An arginine on one helix of a bacterial four-helix bundle protein sits at the heart of this binding site, with a tyrosine and an isoleucine a turn away and charged residues around the rim. The bundle is our target, and the binder is a nanobody.

Target sequence: MVTRFEDLVCWQEATSLAVEIYAVSRNGNFRQDFGFRDQLRRSAVSIASNIAEGKERETVPEFIRYLYIAKGSAGELKTQIIIAQQIGYVEQDCAKNLRQRVEKVSAMLGALIKTLKRK

Starting nanobody: QVKLQQSGGGLVQPGGSLRLSCAASESSFPLIAAGWYRQAPGNQRELVATIYGDDNPIYADSVKGRFTISRDNAKNTVYLQMNNLEPGDTAVYYCNLLLRDEDGDKDYYWGQGTQVTVSS

This is the structural model for those sequences.
């Protein structure tokens, strides 16, 4: 039984992803595009933050609420990564890796929501 | 600045119905998610219904089948239809809306609360 949000695999993956987003967006064209960089970073942090907030609330309906919000932030981040690749801010192989990681977190969130709804 | 206007509470007999409304100002940014919470005296505030986007409503077991959350995007308004009310539904009801601003930031806004009293 998972008792703390830090023990949730989806939280661990979301947190790791956010750290990588900061690393990728530290340099290059991101340095001069503050608006886009900030949006990208906020979307990434929001995934992990909402997982943690939902777990701290400890009721199943409220946990599901925050997991949906986290999954929405994952969709925003995926879109921003696609845009970043297309405008040349992120190299194709890097963008592919980031996109796959976002998709993994989103799938984990969807699976967790489905499991929680059966209770 | 975003303001929420709640309405629709009051006194009702067991078995009765009420419809709560929660409207964000017309200048509010798009509504991302909505929830209805309630708090009876001596209890913690509990989520009774929530909806993300236009579908996927989630209900607490205590209200499932009796309460329906809905939204009207044109009016930026969220509703809670409460049917077959019971004395245990007596509480102050609060709406909580997640709204996006122009900068892409998301923030939660609370309504002021409305009293619902179910008694014979």
């Amino acid at each position: 039984m998972v008792t703390r949000f830090e023990d949730l695999v989806c939280w661990q993956e979301a947190t790791s992803l956010a750290v990588e987003i900061y690393a990728v967006s530290r340099n290059g064209n991101f340095r001069q595009d503050f608006g886009f960089r900030d949006q990208l970073r906020r979307s990434a942090v929001s995934i992990a933050s909402n997982i943690a907030e939902g777990k701290e609330r400890e009721t199943v309906p409220e946990f599901i609420r925050y997991l949906y919000i986290a999954k929405g932030s994952a969709g925003e981040l995926k879109t921003q990564i696609i845009i970043a690749q297309q405008i040349g801010y992120v190299e194709q192989d890097c963008a592919k890796n980031l996109r796959q990681r976002v998709e993994k977190v989103s799938a984990m969130l969807g699976a967790l929501i489905k499991t929680l709804k059966r209770k | 600045q975003v303001k929420l206007q709640q309405s629709g509470g009051g006194l009702v007999q067991p078995g009765g119905s009420l419809r709560l409304s929660c409207a964000a100002s017309e200048s509010s940014f798009p509504l991302i998610a909505a929830g209805w919470y309630r708090q009876a005296p001596g209890n913690q505030r509990e989520l009774v219904a929530t909806i993300y986007g236009d579908d996927n409503p989630i209900y607490a077991d205590s209200v499932k089948g009796r309460f329906t959350i809905s939204r009207d995007n044109a009016k930026n308004t969220v509703y809670l239809q409460m049917n077959n009310l019971e004395p245990g539904d007596t509480a102050v009801y609060y709406c909580n809306l997640l709204l996006r601003d122009e900068d892409g930031d998301k923030d939660y806004y609370w309504g002021q609360g409305t009293q619902v009293t179910v008694s014979s």

Every structure and outcome here is computed, so the binding effects, however plausible, are predictions rather than measurements. Residues are numbered sequentially along each chain, not by an antibody scheme, and mutations are always in the nanobody.

That central arginine is the target's R65. At the start it hydrogen-bonds with the nanobody's Y37, T50 and N96, while framework residue L47 lies against it and the target's P61 and E62. The nanobody's CDR2 loop covers the target's I64 and Y68. Its CDR3 loop rests on the target's Y66 and I69 and forms salt bridges to R42 and E76. Each round mutates the best design so far and is judged against it.

Round one makes Y52T/N56I, and the nanobody is predicted to bind far worse. Both positions are in CDR2, where Y52 lies against the target's Y68 and I69, and N56 also meets Y68. The variant has no reliable modelled position on the target, so its contacts cannot be read and the blame cannot be divided.

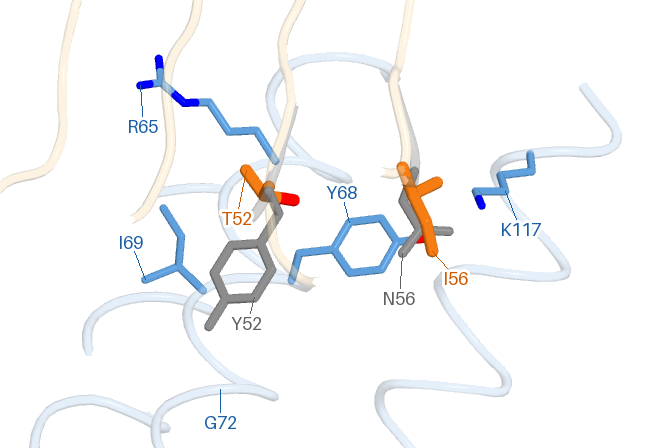
Y52T/N56I overlaid on the earlier pose near the target's Y68 and I69, with old side chains in gray, new ones in orange and target residues in blue. In every panel, a dashed line is a polar contact in that particular model; the discussion ignores those that don't recur across predictions.

Round two tries Y108E, which ranks lower than the starting design for predicted binding. In CDR3, Y108 sets its ring against the target's Y66 and I69. Glutamate offers a charge where that greasy patch probably prefers a broad nonpolar surface, and the complex no longer settles into a trustworthy arrangement.

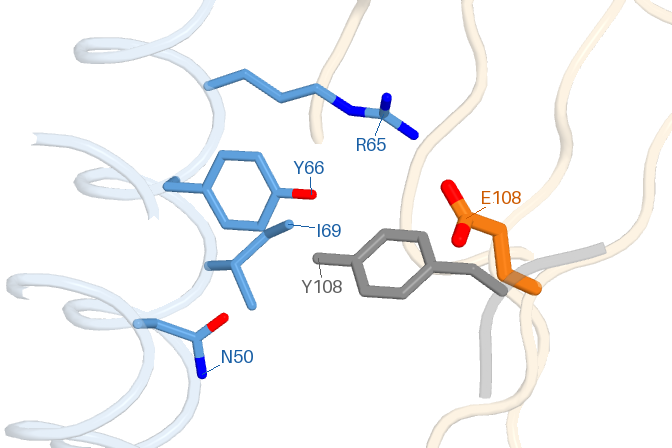
Y108E beside the target's R65, Y66 and I69.

The N56D/Y108D variant of round three shows greatly reduced binding in the model. It puts acids where the nanobody meets the target's Y68, Y66 and I69, and its placement is uncertain. Losing the Y108 ring again is a plausible cause, though N56D may contribute.

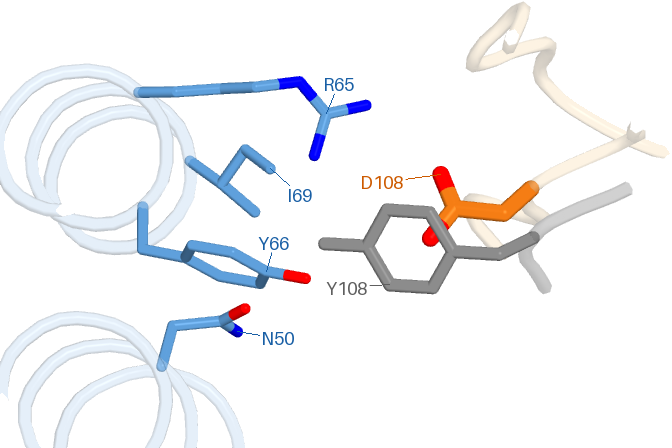
Y108D with the target's Y66 and I69.

In round four, D105R seems to enhance predicted affinity. This is a surprise, because D105 in CDR3 forms a salt bridge with the target's R42, and the new arginine lies against R42, positive beside positive. Arginines can stack their flat ends, which may offset the repulsion, but the contacts do not fully explain the gain. D105R is carried forward.

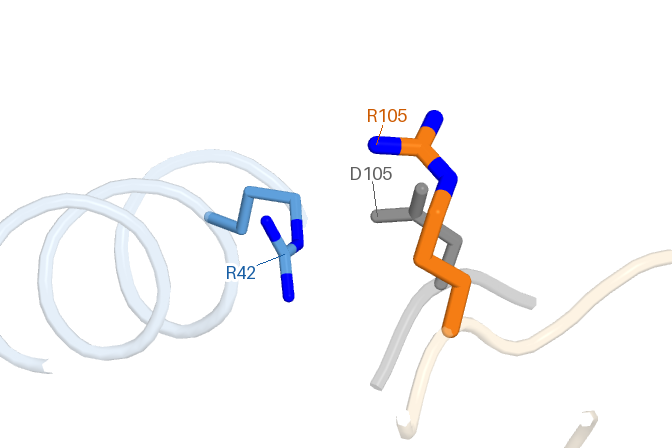
D105R next to the target's R42.

Round five scores Y52A/I58D, and the verdict is a large predicted loss. Alanine strips away the ring that touches the target's Y68 and I69. Aspartate brings a charge to where the nanobody's I58 meets the target's P61, I64 and K117, a largely nonpolar spot. Either could matter, and there is no dependable structure to tell us which.

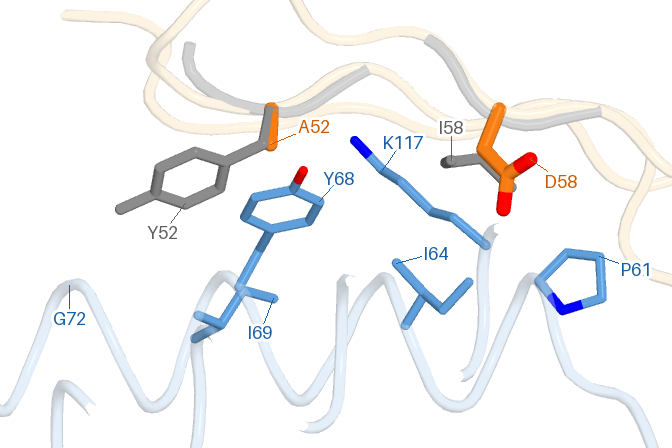
Y52A/I58D overlaid on the earlier pose, with the target's P61, I64, Y68 and I69.

For G104E in round six, the predicted outcome is a steep drop in binding. G104 in CDR3 has no steady contact with the target, and the glutamate only grazes the target's Q39 and R42. Contacts explain little here. Glycine can adopt backbone angles that other residues find costly, so the loop may need it to hold its shape.

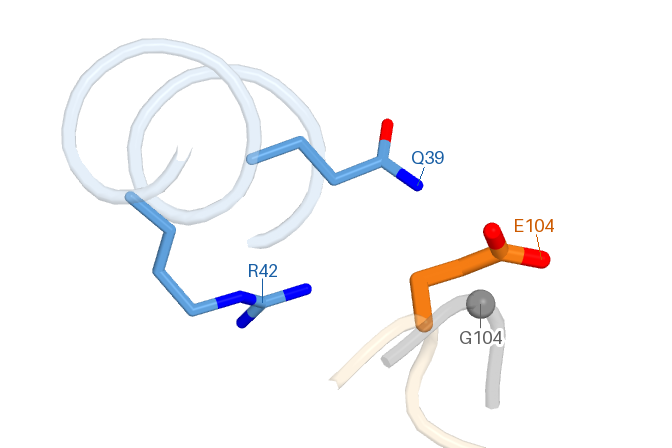
G104E near the target's Q39 and R42.

If round seven's R100T/Y108K is made, the nanobody is expected to bind much more weakly. Threonine cannot reproduce the salt bridge from R100 to the target's E76, and lysine replaces the ring resting on the target's I69. The model finds no convincing fit. Acidic and basic replacements for Y108 have now both appeared in losing variants, although only Y108E is tested alone.

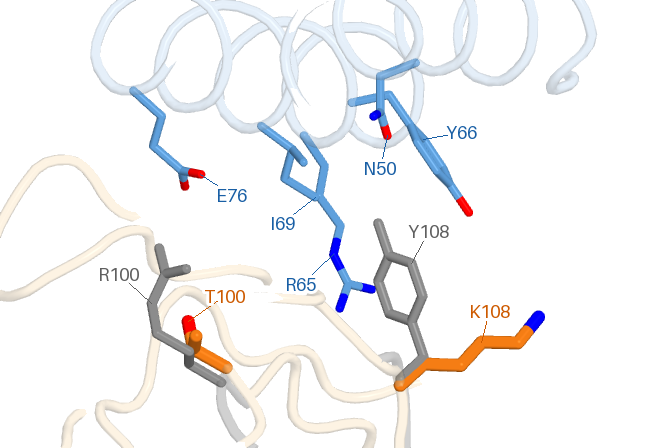
R100T/Y108K overlaid on the earlier pose, with the target's Y66, I69 and E76.

Round eight's N56M/I58V ranks below the best design so far in predicted binding. At this stage the nanobody's N56 hydrogen-bonds to the target's Y68 and lies against it, whereas methionine merely brushes the target's K117. Valine keeps hold of the target's P61 and I64 but loses K117. Elsewhere, the nanobody's A34 gains a backbone hydrogen bond to R65 and its D55 meets Y68, but its Y37 loses a hydrogen bond to R65. The new contacts apparently do not repay the lost ones.

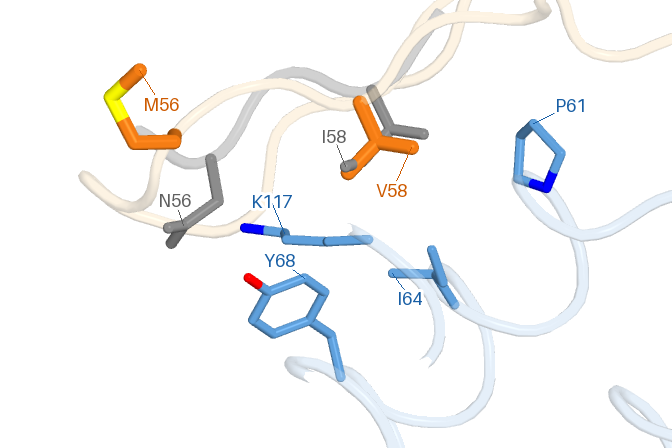
N56M/I58V among the target's P61, I64, Y68 and K117.

The A33S/Y52N variant in round nine shows improved binding in the model. A33 in CDR1 has no steady contact, but serine hydrogen-bonds to the target's R65 and touches I69. Asparagine at 52 stays against the target's Y68 while giving up I69. The pair seems to share out the tyrosine's old job while adding a polar partner for the central arginine, so that ring is dispensable in this setting. Both mutations are kept.

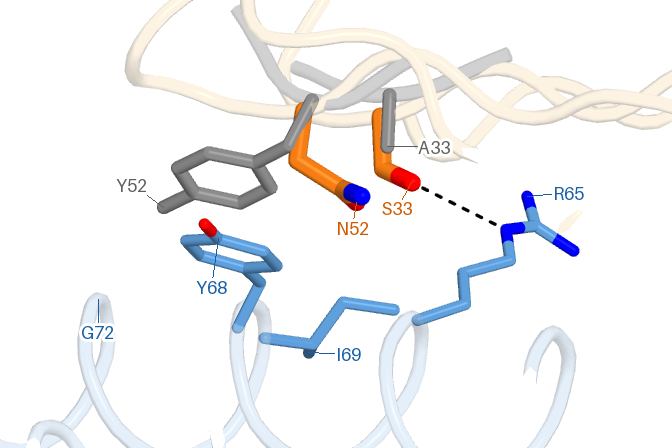
A33S/Y52N with the target's R65, Y68 and I69.

In round ten, D103S seems to leave predicted affinity intact. Neither aspartate nor serine makes steady contact from this CDR3 position. The nanobody's L47 slips away from the target's R65, at no evident cost. With nothing gained, D103 stays.

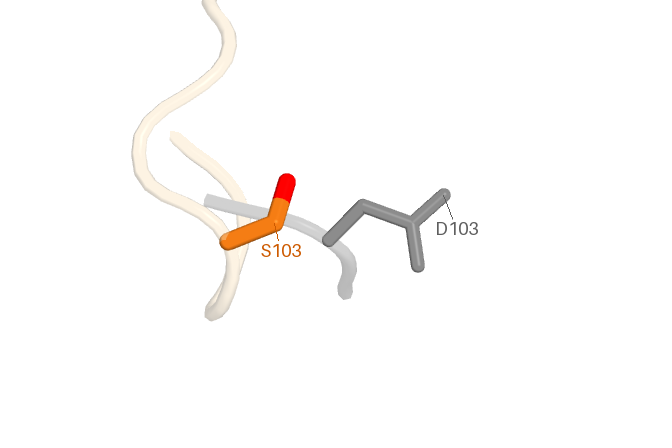
D103S, with no target residue close enough to be drawn.

Round eleven scores D54Y/R105D, and the verdict is a heavy predicted loss. In the best design so far, D54 in CDR2 hydrogen-bonds to the target's Y68 and sits against it. R105 now has a salt bridge to the target's D38 as well as its contact with R42. Tyrosine may be too bulky for the first site, and aspartate may be repelled by D38 at the second, but the modelled complex is too uncertain to confirm either.

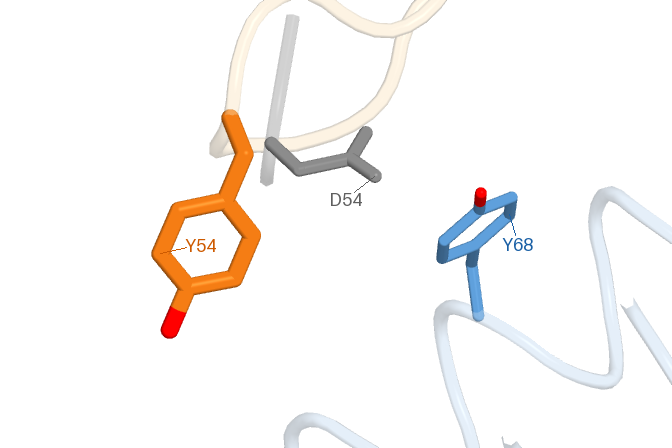
D54Y overlaid on the earlier pose beside the target's Y68.

The outcome of T50Q/D54F/R105H in round twelve is a large fall in predicted binding, with no credible placement on the target. Three contacts are disturbed at once. T50, which hydrogen-bonds to the target's R65, becomes longer. The nanobody's D54 becomes a ring with no hydrogen-bonding group for Y68, and its R105 becomes a shorter, mostly neutral residue ill suited to pairing with D38.

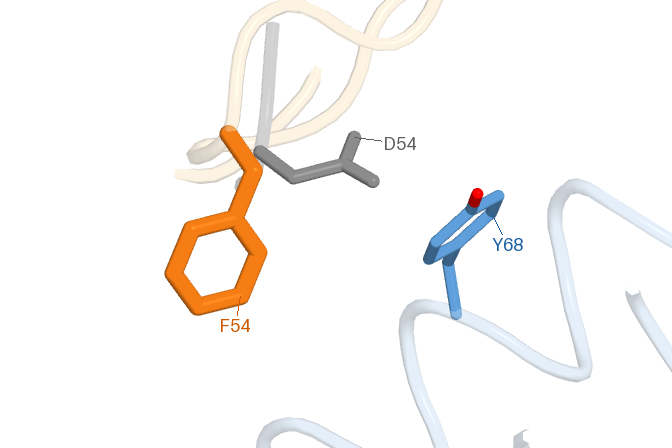
D54F overlaid on the earlier pose near the target's Y68.

With D54Y/K106H in round thirteen, the nanobody is predicted to bind far worse. K106 in CDR3 hydrogen-bonds to the target's S73 and forms a salt bridge with E76, a role histidine probably lacks the reach and charge to fill. The binding geometry is again unresolved. Every variant with a ring at 54 has fared badly, but each also removes a positive charge from CDR3, so the two effects remain entangled.

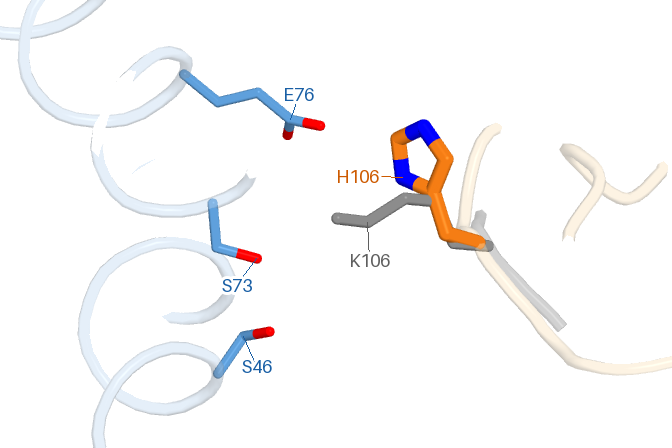
K106H overlaid on the earlier pose, with the target's S73 and E76.

Round fourteen's L31A/P57T/I58A ranks above the best design so far for predicted binding. Position 31 in CDR1 makes no steady contact before or after. In CDR2, P57 has none either, but T57 forms a backbone hydrogen bond to the target's K117. Alanine at 58 keeps the target's I64 while releasing P61 and K117. Replacing proline frees a backbone NH and loosens the chain, which may allow the new bond, though no single mutation can claim the gain. All three are carried forward.

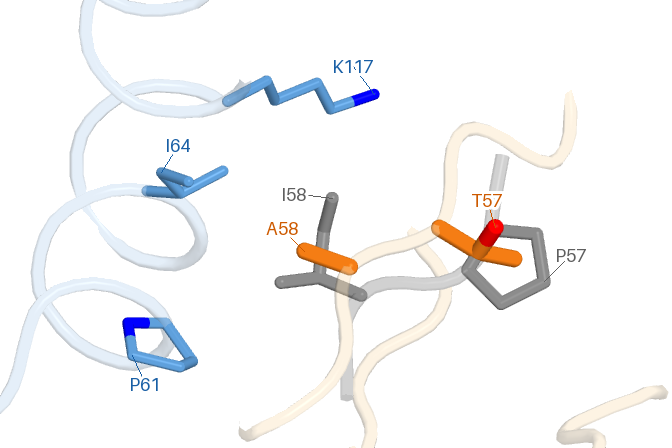
P57T and I58A with the target's P61, I64 and K117.

The N52L/N56D/R105D variant of round fifteen shows sharply reduced binding in the model. CDR2 actually looks richer: L52 adds the target's I64 to its contact with Y68, and D56 gains a hydrogen bond to Y68 and a salt bridge to K117. However, the nanobody's A58 loses I64, and D105 gives up the bridge to the target's D38 and only skims R42. Reversing round four's gain probably accounts for some of the loss. Attractive new contacts do not guarantee a better design.

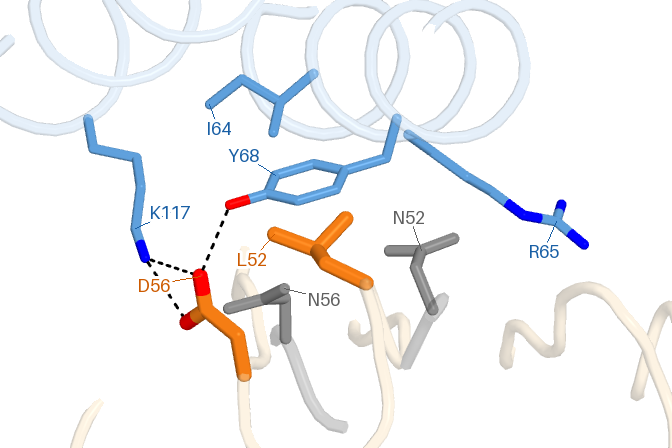
N52L/N56D among the target's I64, Y68 and K117.

In round sixteen, Y59R/R105T/K106Y seems to diminish predicted affinity greatly. Y59 in CDR2 has only a glancing contact with the target's P61, whereas R105 and K106 form salt bridges to the target's D38 and E76. Removing both charges is the likelier problem, although the model cannot place this variant well enough to show it.

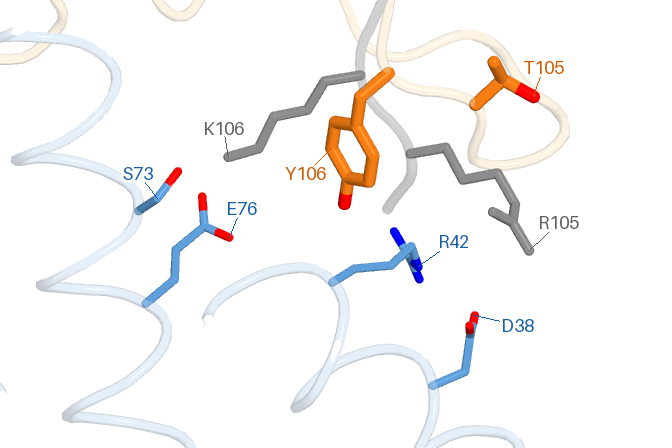
R105T and K106Y overlaid on the earlier pose, with the target's D38, R42, S73 and E76.

Round seventeen scores N52E/T57E, and the verdict is a large predicted loss. Locally, little changes: E52 still lies against the target's Y68, and E57 keeps the backbone hydrogen bond to K117. Over in CDR3, though, R105 loses its salt bridge to the target's D38. Extra acids in a loop already carrying D54 and D55 may shift the fit, but the contacts do not account for a drop this size.

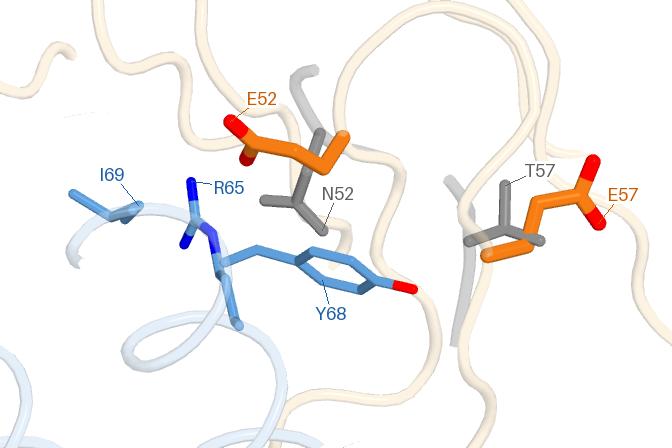
N52E/T57E near the target's R65, Y68 and I69.

For N52P/R100W in round eighteen, the outcome is much weaker predicted binding and no well-defined complex. Proline may distort CDR2 where N52 meets the target's Y68, and tryptophan cannot replace the salt bridge from R100 to the target's E76. As in round seven, losing R100 accompanies a large loss without being tested alone.

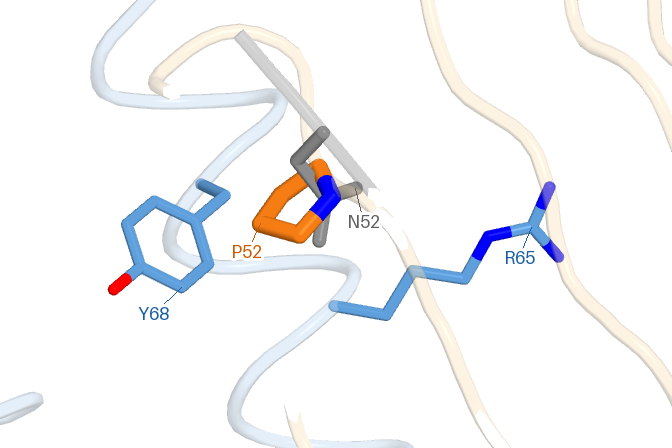
N52P overlaid on the earlier pose beside the target's R65 and Y68.

The best design overall is the one from round fourteen, carrying L31A/A33S/Y52N/P57T/I58A/D105R. It is predicted to bind far better than the starting nanobody, and its interface is modelled with confidence.

Final nanobody: QVKLQQSGGGLVQPGGSLRLSCAASESSFPAISAGWYRQAPGNQRELVATINGDDNTAYADSVKGRFTISRDNAKNTVYLQMNNLEPGDTAVYYCNLLLRDEDGRKDYYWGQGTQVTVSS

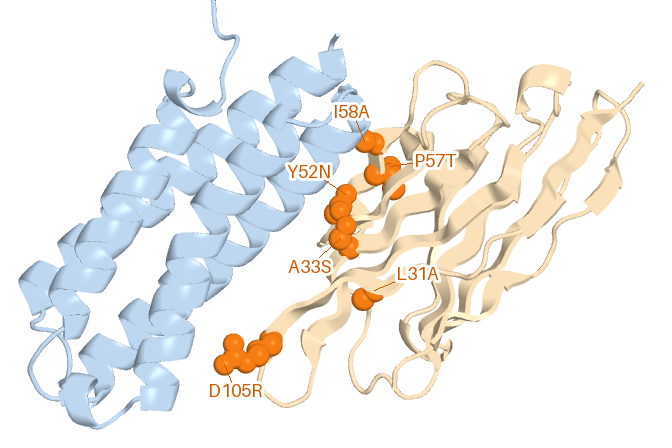
The whole final complex, with the target in pale blue, the nanobody in pale orange and side chains that differ from the start as orange spheres.

So what does this target want? The predictions favor surrounding its R65 with neutral hydrogen-bonding partners, here the nanobody's S33, Y37 and N96, with L47 and T50 close against it. The target's Y66 and I69 suit nonpolar cover, supplied by the ring of Y108 and, at I69, by L98. Along the target's Y68, I64 and K117, the favored CDR2 has modest side chains: asparagines at 52 and 56, threonine at 57 bonding through its backbone, and alanine at 58. CDR3 does best with long, positive side chains, R100 and K106 for the target's E76, and R105 for its D38 and the neighboring R42.

The clearest things to avoid, because they are tested alone, are glutamate in place of the nanobody's Y108 or G104. On the evidence of combined mutations, the predictions also discourage removing CDR3's positive charges, putting aromatic rings at 54 and adding acids to CDR2.